The target was SecY-interacting protein from Oceanospirillales.

Target sequence: MNASRSDLISALQQFHRRHFQSYQQQHHQPPTVEHDSDWPSPCEQGEVKNGETAHWQPVPCEPPLDFANIEQALELELHPDIKTYFGSFFCANLAAQASDGKLELLFPWSPEDFERLQENMLGHVWMKRQLRQQETVFFAVTDIDDVILSVVNSTGEIWAEKVGKKPHRKIAGSMTEFITSLEPVV

Starting minibinder sequence: MKTKGMSLEEILELFDREEEIALAEAGDDSVDDVFVSVYATLLEDHWLKQFDPIRDVYAKFLE

Folding the sequences together gives this model.
Amino acid sequence: MNASRSDLISALQQFHRRHFQSYQQQHHQPPTVEHDSDWPSPCEQGEVKNGETAHWQPVPCEPPLDFANIEQALELELHPDIKTYFGSFFCANLAAQASDGKLELLFPWSPEDFERLQENMLGHVWMKRQLRQQETVFFAVTDIDDVILSVVNSTGEIWAEKVGKKPHRKIAGSMTEFITSLEPVV
Amino acid sequence: MKTKGMSLEEILELFDREEEIALAEAGDDSVDDVFVSVYATLLEDHWLKQFDPIRDVYAKFLE
């Protein structure tokens, strides 16, 4: 594990910890999700019926999830930060506050979600290539209609983009910088 | 659109085929909008539960 990967994992773990602490402070219990029996996850704690509340926590992926199949299909090396962000933890989506707005960080919920994530990445990169734009991989939705946050694959920079358009605003120089700047929203 | 059990390479071929069909049906729509619409159609089938919020971002390309 190189230093850049280690820094991003640490930033994610610190954000997970702050989210957990803030959630407990505000709601007086561990974080919850509504259980969906069609989408079970190693993150869920206990046995619950469909539609009932379950507690959950992030689960480290050991070993990290493998992106070789999608890299081969796309004939593209994904930026290490993309692989670390999506491949290090199963997690529920996490709401956050950035300096200029609110957002929801997206994560794979389960191994099946990871398989679907790869299909989503494939489609998004395919679309960017057809549009003759830089390849990006999105990881968050924002509180502005049709604006998402993406990693520019060639640089690792974090940019905002609108659907079907070139990235239009640089948000951060790296994923580690970006995650470190966020406050959890619970 | 069903992608279950397909290799990622087969899914790329499906995107290209769906693009051809969509272009033939689009008439005078923007070619760029066709590409976005092909991707948005794939999200229609619940590709990733955690990515349901992104489907709302692409909703204007679904008819």

Every structure and binding outcome here was computed, and none has been checked by experiment.

## Variant 1: F15L

We begin in the binder's first helix with F15L, which replaced a phenylalanine lying against target residues L122, G123 and W126. With this mutation, the predicted complex seemed more tightly bound, and the variant became the baseline. The leucine kept only the contact with W126. Touching less was no handicap, perhaps because a smaller hydrophobic side chain sat more comfortably beside the tryptophan.

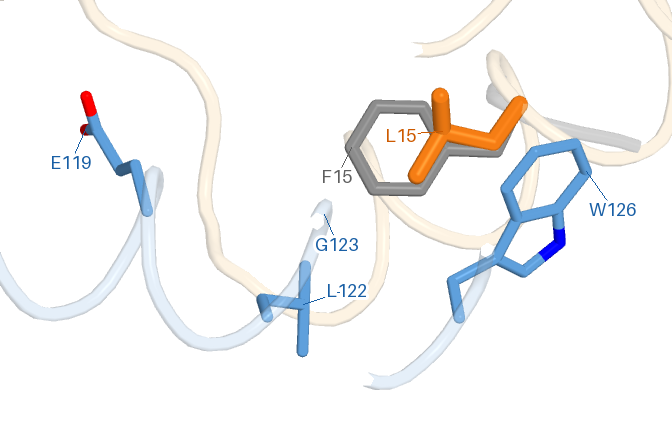
F15L beside target E119, L122, G123 and W126, with the old side chain in gray, the new one in orange and target residues in blue. The close-ups each come from a single predicted structure, whose polar contacts are dashed; some don't hold up in repeat predictions, and the text doesn't count them.

## Variant 2: V36I

In the second helix, V36I added one carbon to a valine resting on target M127. The predicted effect on binding was neutral, so the baseline kept valine. Isoleucine still met M127 and also reached target G164, which suggests room for the extra carbon but little reward for it.

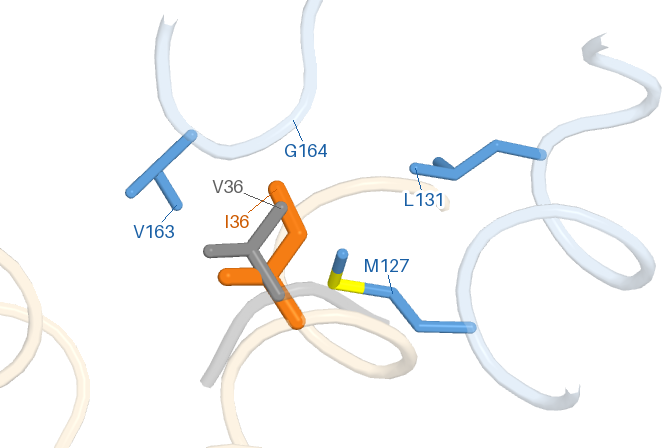
V36I with target M127, L131, V163 and G164.

## Variant 3: K49H

Now to the loop between the binder's second and third helices. K49H replaced a lysine that leaned on target W39 and formed a salt bridge with target D36. The binder's modelled hold on the target was unchanged, and lysine stayed. Histidine gave up the salt bridge but touched both W39 and W109 of the target, possibly an even trade.

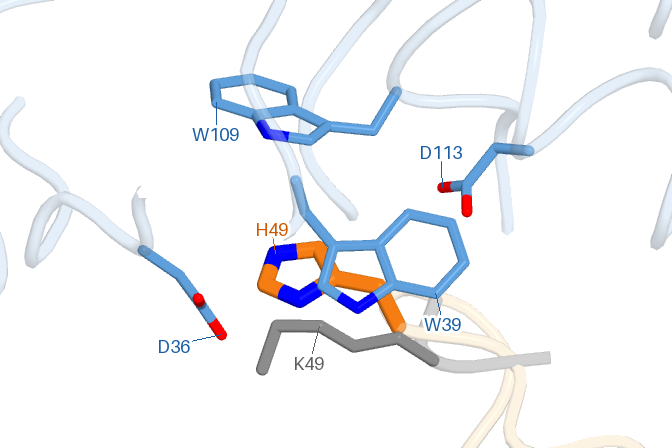
K49H with target D36, W39, W109 and D113.

## Variant 4: L48S

Next door, L48S put a small polar residue in place of a leucine that contacted target R116 and L117. Predicted binding improved greatly, and this became the baseline.

Serine touched target W39 and R116 and made a hydrogen bond to D113. With charged neighbors like these, a hydroxyl probably suited the site better than a bulky hydrocarbon. Other contacts shifted too: binder Q50 reached target D113, and binder F51 exchanged target N120 and F138 for F107. Some of the gain may therefore have come from the loop settling differently.

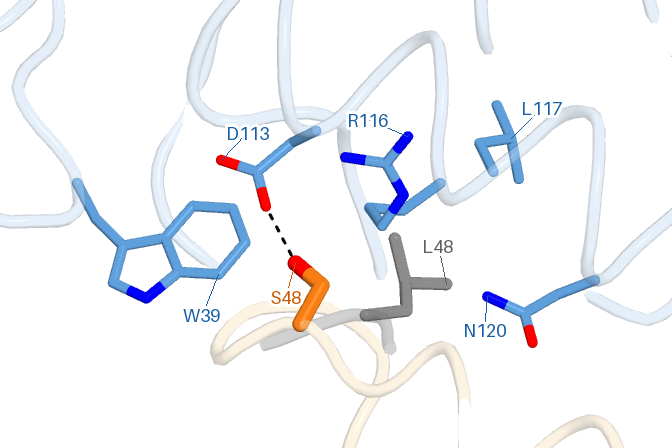
L48S with target W39, D113, R116, L117 and N120.

## Variant 5: K60Q

In the third helix, K60Q removed the charge from a lysine then paired with target D145. The computed complex seemed just as tightly bound, and the baseline stood. Glutamine merely grazed target D146 and V163. The salt bridge apparently contributed little, as often happens when water competes for the charges.

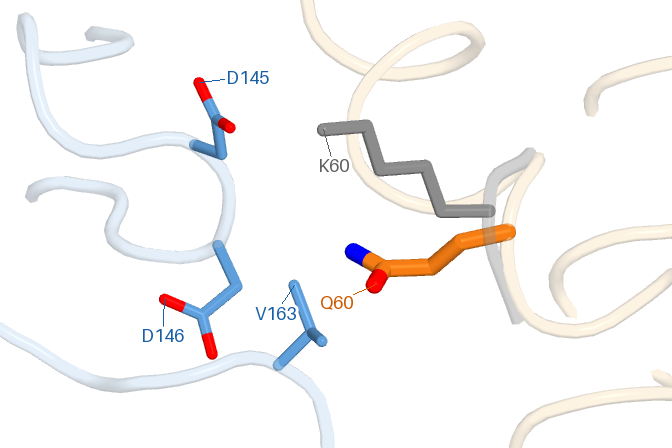
K60Q with target D145, D146 and V163.

## Variant 6: L15K, Q50D and I54W

Here three mutations came together. L15K replaced the leucine on target W126. Q50D replaced a loop glutamine that hydrogen-bonded to target N93 and the backbone of C91 and F107. I54W enlarged a third-helix residue seated against target L106, F138 and V141.

The predicted effect on binding was severely detrimental, and none was kept. The binder could not be placed reliably, leaving no new contacts to interpret. A charge on a hydrophobic surface, a shorter side chain unable to donate hydrogen bonds, or an oversized ring could each have done harm, but this variant could not separate them.

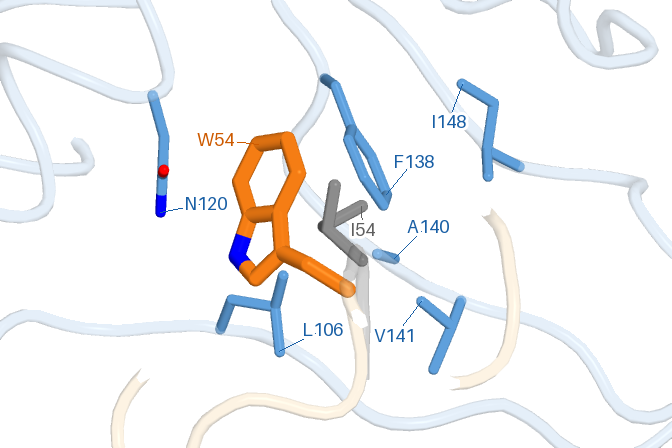
I54W with target L106, N120, F138, A140, V141 and I148.

## Variant 7: K49W

Back in the loop, K49W replaced the lysine, which at this stage touched only target W39. The binder's predicted hold loosened, so lysine remained. Tryptophan reached target V33, W39 and W109, while binder F51 lost target F107 and binder I54 lost target L106, each finding another partner. Since histidine had been tolerated, the larger ring may have nudged the neighboring helix into a poorer fit.

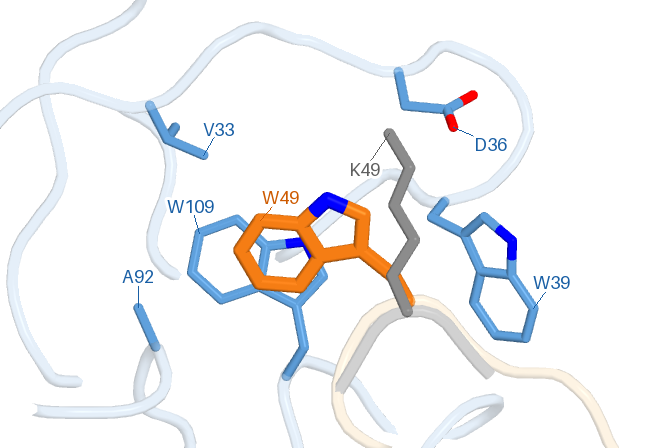
K49W with target V33, D36, W39, A92 and W109.

## Variant 8: L43T

L43T shortened a second-helix leucine that rested against target N120. Binding weakened in the prediction, and the mutation was dropped. Threonine hardly reached N120, and binder H46 lost its hydrogen bond to target E119. Leucine's length, together with its greater preference for helices, probably helped support this end of the helix and the loop beyond.

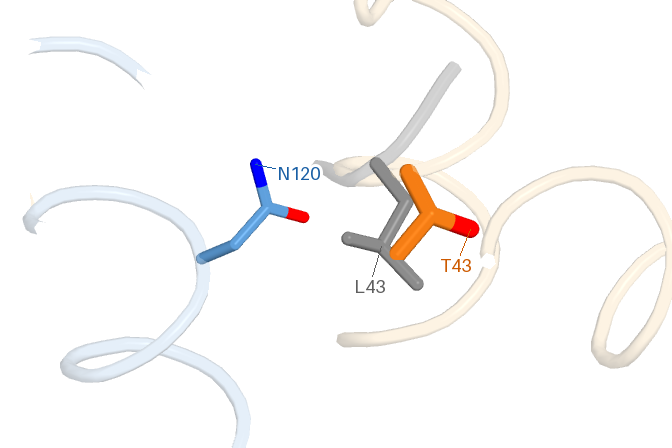
L43T with target N120.

## Variant 9: L8P

Early in the first helix, L8P replaced a leucine touching target N69, I70, Q118, E119 and L122. The modelled complex seemed no more or less tightly bound, and the baseline kept leucine. Proline retained N69, I70 and L122, while binder T3 gained a hydrogen bond to target E119. Helices often accept proline near their beginning, which may explain the tolerance.

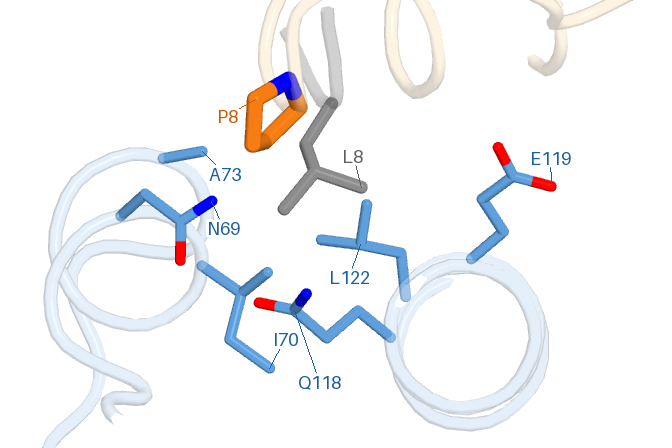
L8P with target N69, I70, A73, Q118, E119 and L122.

## Variant 10: E19P

Farther along that helix, E19P replaced a glutamate lying against target W126. The effect on computed binding was strongly detrimental, and the variant was set aside. Proline still touched W126, but contacts rearranged widely, with binder L12 leaving target A73 and binder L43 leaving target N120. This far into a helix, proline removes a backbone hydrogen bond, so a distorted helix is a plausible cause.

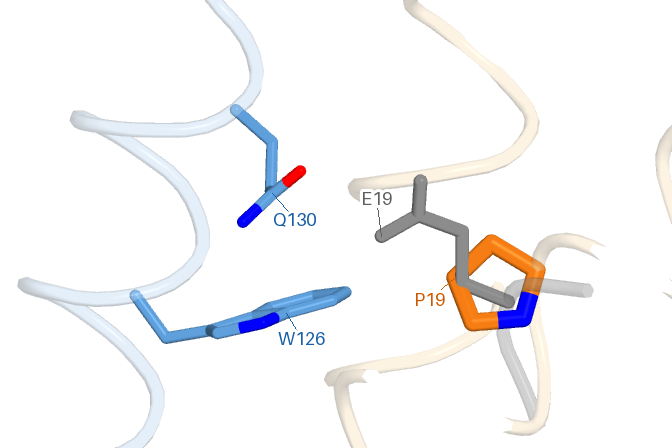
E19P with target W126 and Q130.

## Variant 11: F51N

At the start of the third helix, F51N removed a ring nestled among target L106, F107, P108, D113 and L117. The binder's predicted hold was essentially unchanged, and phenylalanine stayed. Asparagine found no consistent partner on the target. New hydrogen bonds from binder W47 to target R116 and E119 may have compensated, though the contacts do not fully explain why losing so much packing cost so little.

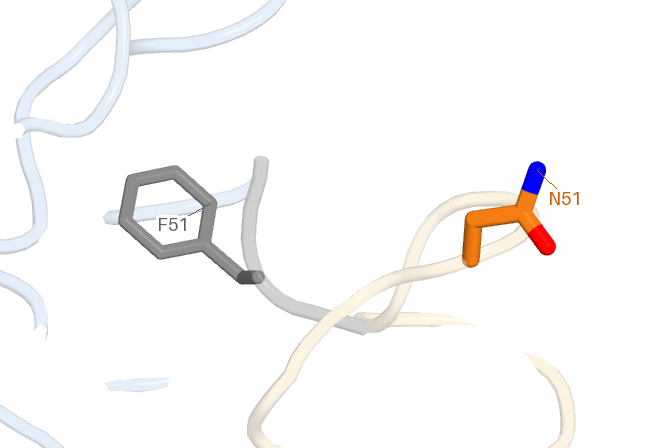
F51N, with the old binder superimposed on the new pose and no target residues drawn.

## Variant 12: H46N

In the loop again, H46N replaced a histidine that touched and hydrogen-bonded to target E119. Modelled binding improved, giving a new baseline. Asparagine lay against target R116 instead, while binder T3 took up a hydrogen bond to E119 and binder K60 switched from target D145 to D146. A smaller polar residue may have let the loop fit more easily.

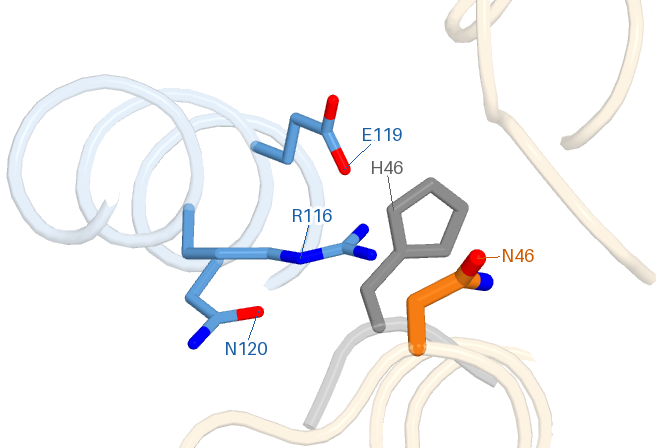
H46N with target R116, E119 and N120.

## Variant 13: Y39F

Y39F removed the hydroxyl from a second-helix tyrosine that hydrogen-bonded to the backbone of target N120 and covered G123, H124 and M127. The predicted complex seemed about as tightly bound as the baseline, which kept tyrosine. Phenylalanine lost the hydrogen bond, preserved the packing and added target F138, suggesting that the ring did most of the work.

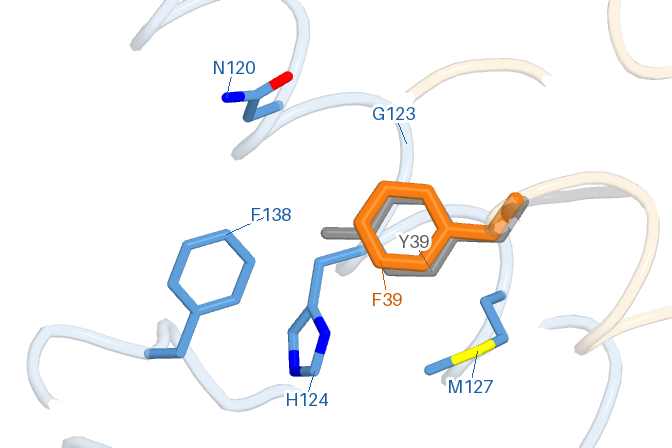
Y39F with target N120, G123, H124, M127 and F138.

## Variant 14: L12Y

In the first helix, L12Y replaced a leucine in contact with target A73, L122 and W126. The computed effect on binding was neutral, and leucine was retained. Tyrosine exchanged A73 for target L74 and added a hydrogen bond to target R129. There was evidently space for a ring, but the new bond may only have replaced one with water.

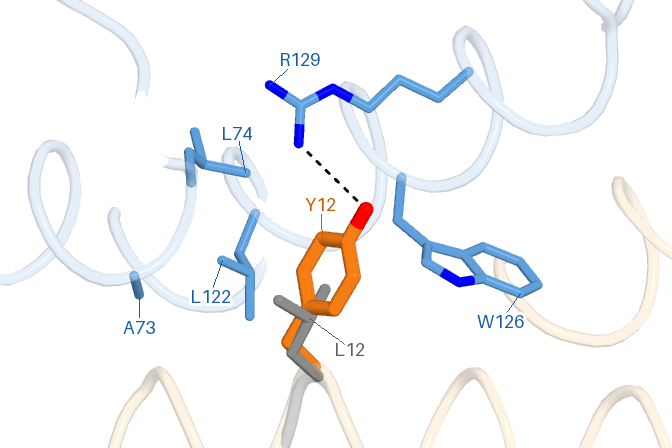
L12Y with target A73, L74, L122, W126 and R129.

## Variant 15: N46Y

N46Y put an aromatic ring where the loop asparagine had touched target R116. The binder's modelled hold loosened, so asparagine stayed. Tyrosine turned to target N120 and hydrogen-bonded to it, while binder T3 and K60 lost their links to target E119 and D146. With both histidine and tyrosine ranking below asparagine, this position appeared to prefer a compact side chain.

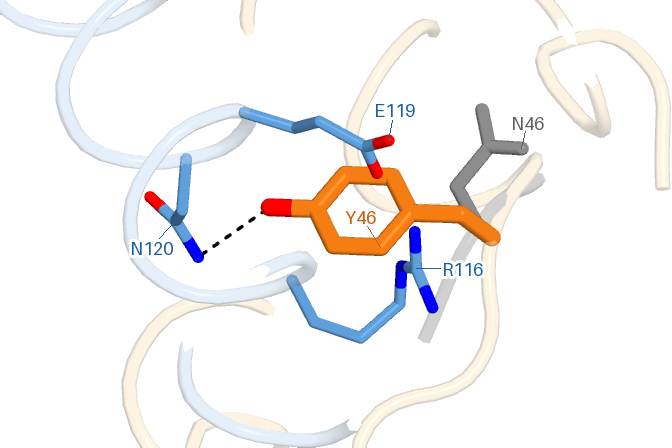
N46Y with target R116, E119 and N120.

## Variant 16: E19L, F35I and W47P

This variant combined E19L in the first helix, F35I in the second and W47P in the loop. The glutamate had rested on target W126 and the phenylalanine on target Q130 and L131, while the tryptophan only brushed target W39 and R116. Predicted binding improved, and all three entered the baseline.

Binder L19 added target Q130, binder I35 added target M127, and the backbone of binder P47 hydrogen-bonded to target R116. Binder K49 also gained contacts with target W109 and D113. Better hydrophobic packing and a stiffer loop are both reasonable explanations, but no single mutation can take the credit.

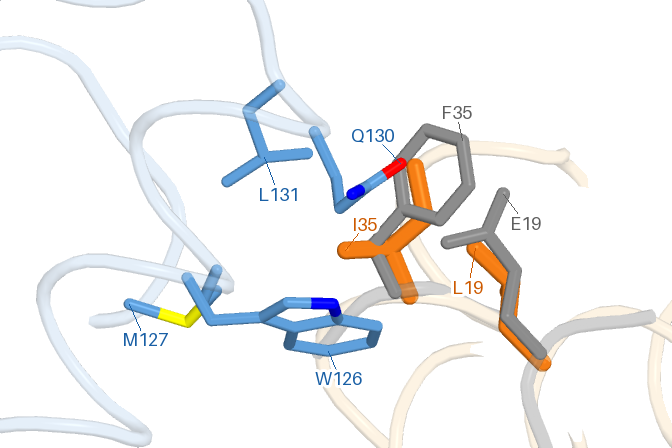
F35I and E19L with target W126, M127, Q130 and L131.

## What the predictions favored

Variant 16 was the best design overall, with far better predicted binding than the start. It carried F15L, E19L, F35I, H46N, W47P and L48S.

Final sequence: MKTKGMSLEEILELLDRELEIALAEAGDDSVDDVIVSVYATLLEDNPSKQFDPIRDVYAKFLE

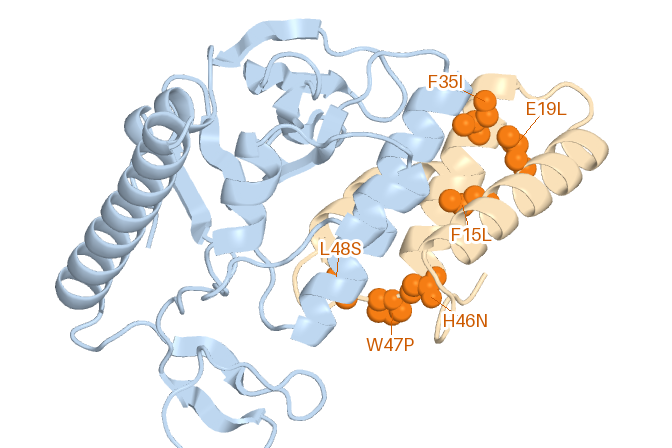
The whole final complex, with the target in pale blue, the binder in pale orange and side chains that differ from the start as orange spheres.

So what did this target want? First, the predictions favored hydrophobic cover for the target helix bearing L122, W126 and M127. Binder leucines 8, 12, 15 and 19 supplied it, along with I35, V36 and an aromatic ring at 39. Leucine outperformed phenylalanine at 15 and threonine at 43.

Second, they favored small polar residues in the binder's loop, asparagine at 46 and especially serine at 48, near target D113 and R116. Beside them, binder Q50 hydrogen-bonded to the target backbone, and binder I54 met the hydrophobic patch of target L106, F138 and V141, although neither was tested alone. The binder's K60 charge, Y39 hydroxyl and even F51 ring could each be given up at little predicted cost.

The things to avoid in the binder were proline at helical position 19, large aromatics at 46 and 49, and the combination of L15K, Q50D and I54W. Extra contacts alone were a poor guide, and the predictions favored side chains whose size and polarity suited their surroundings.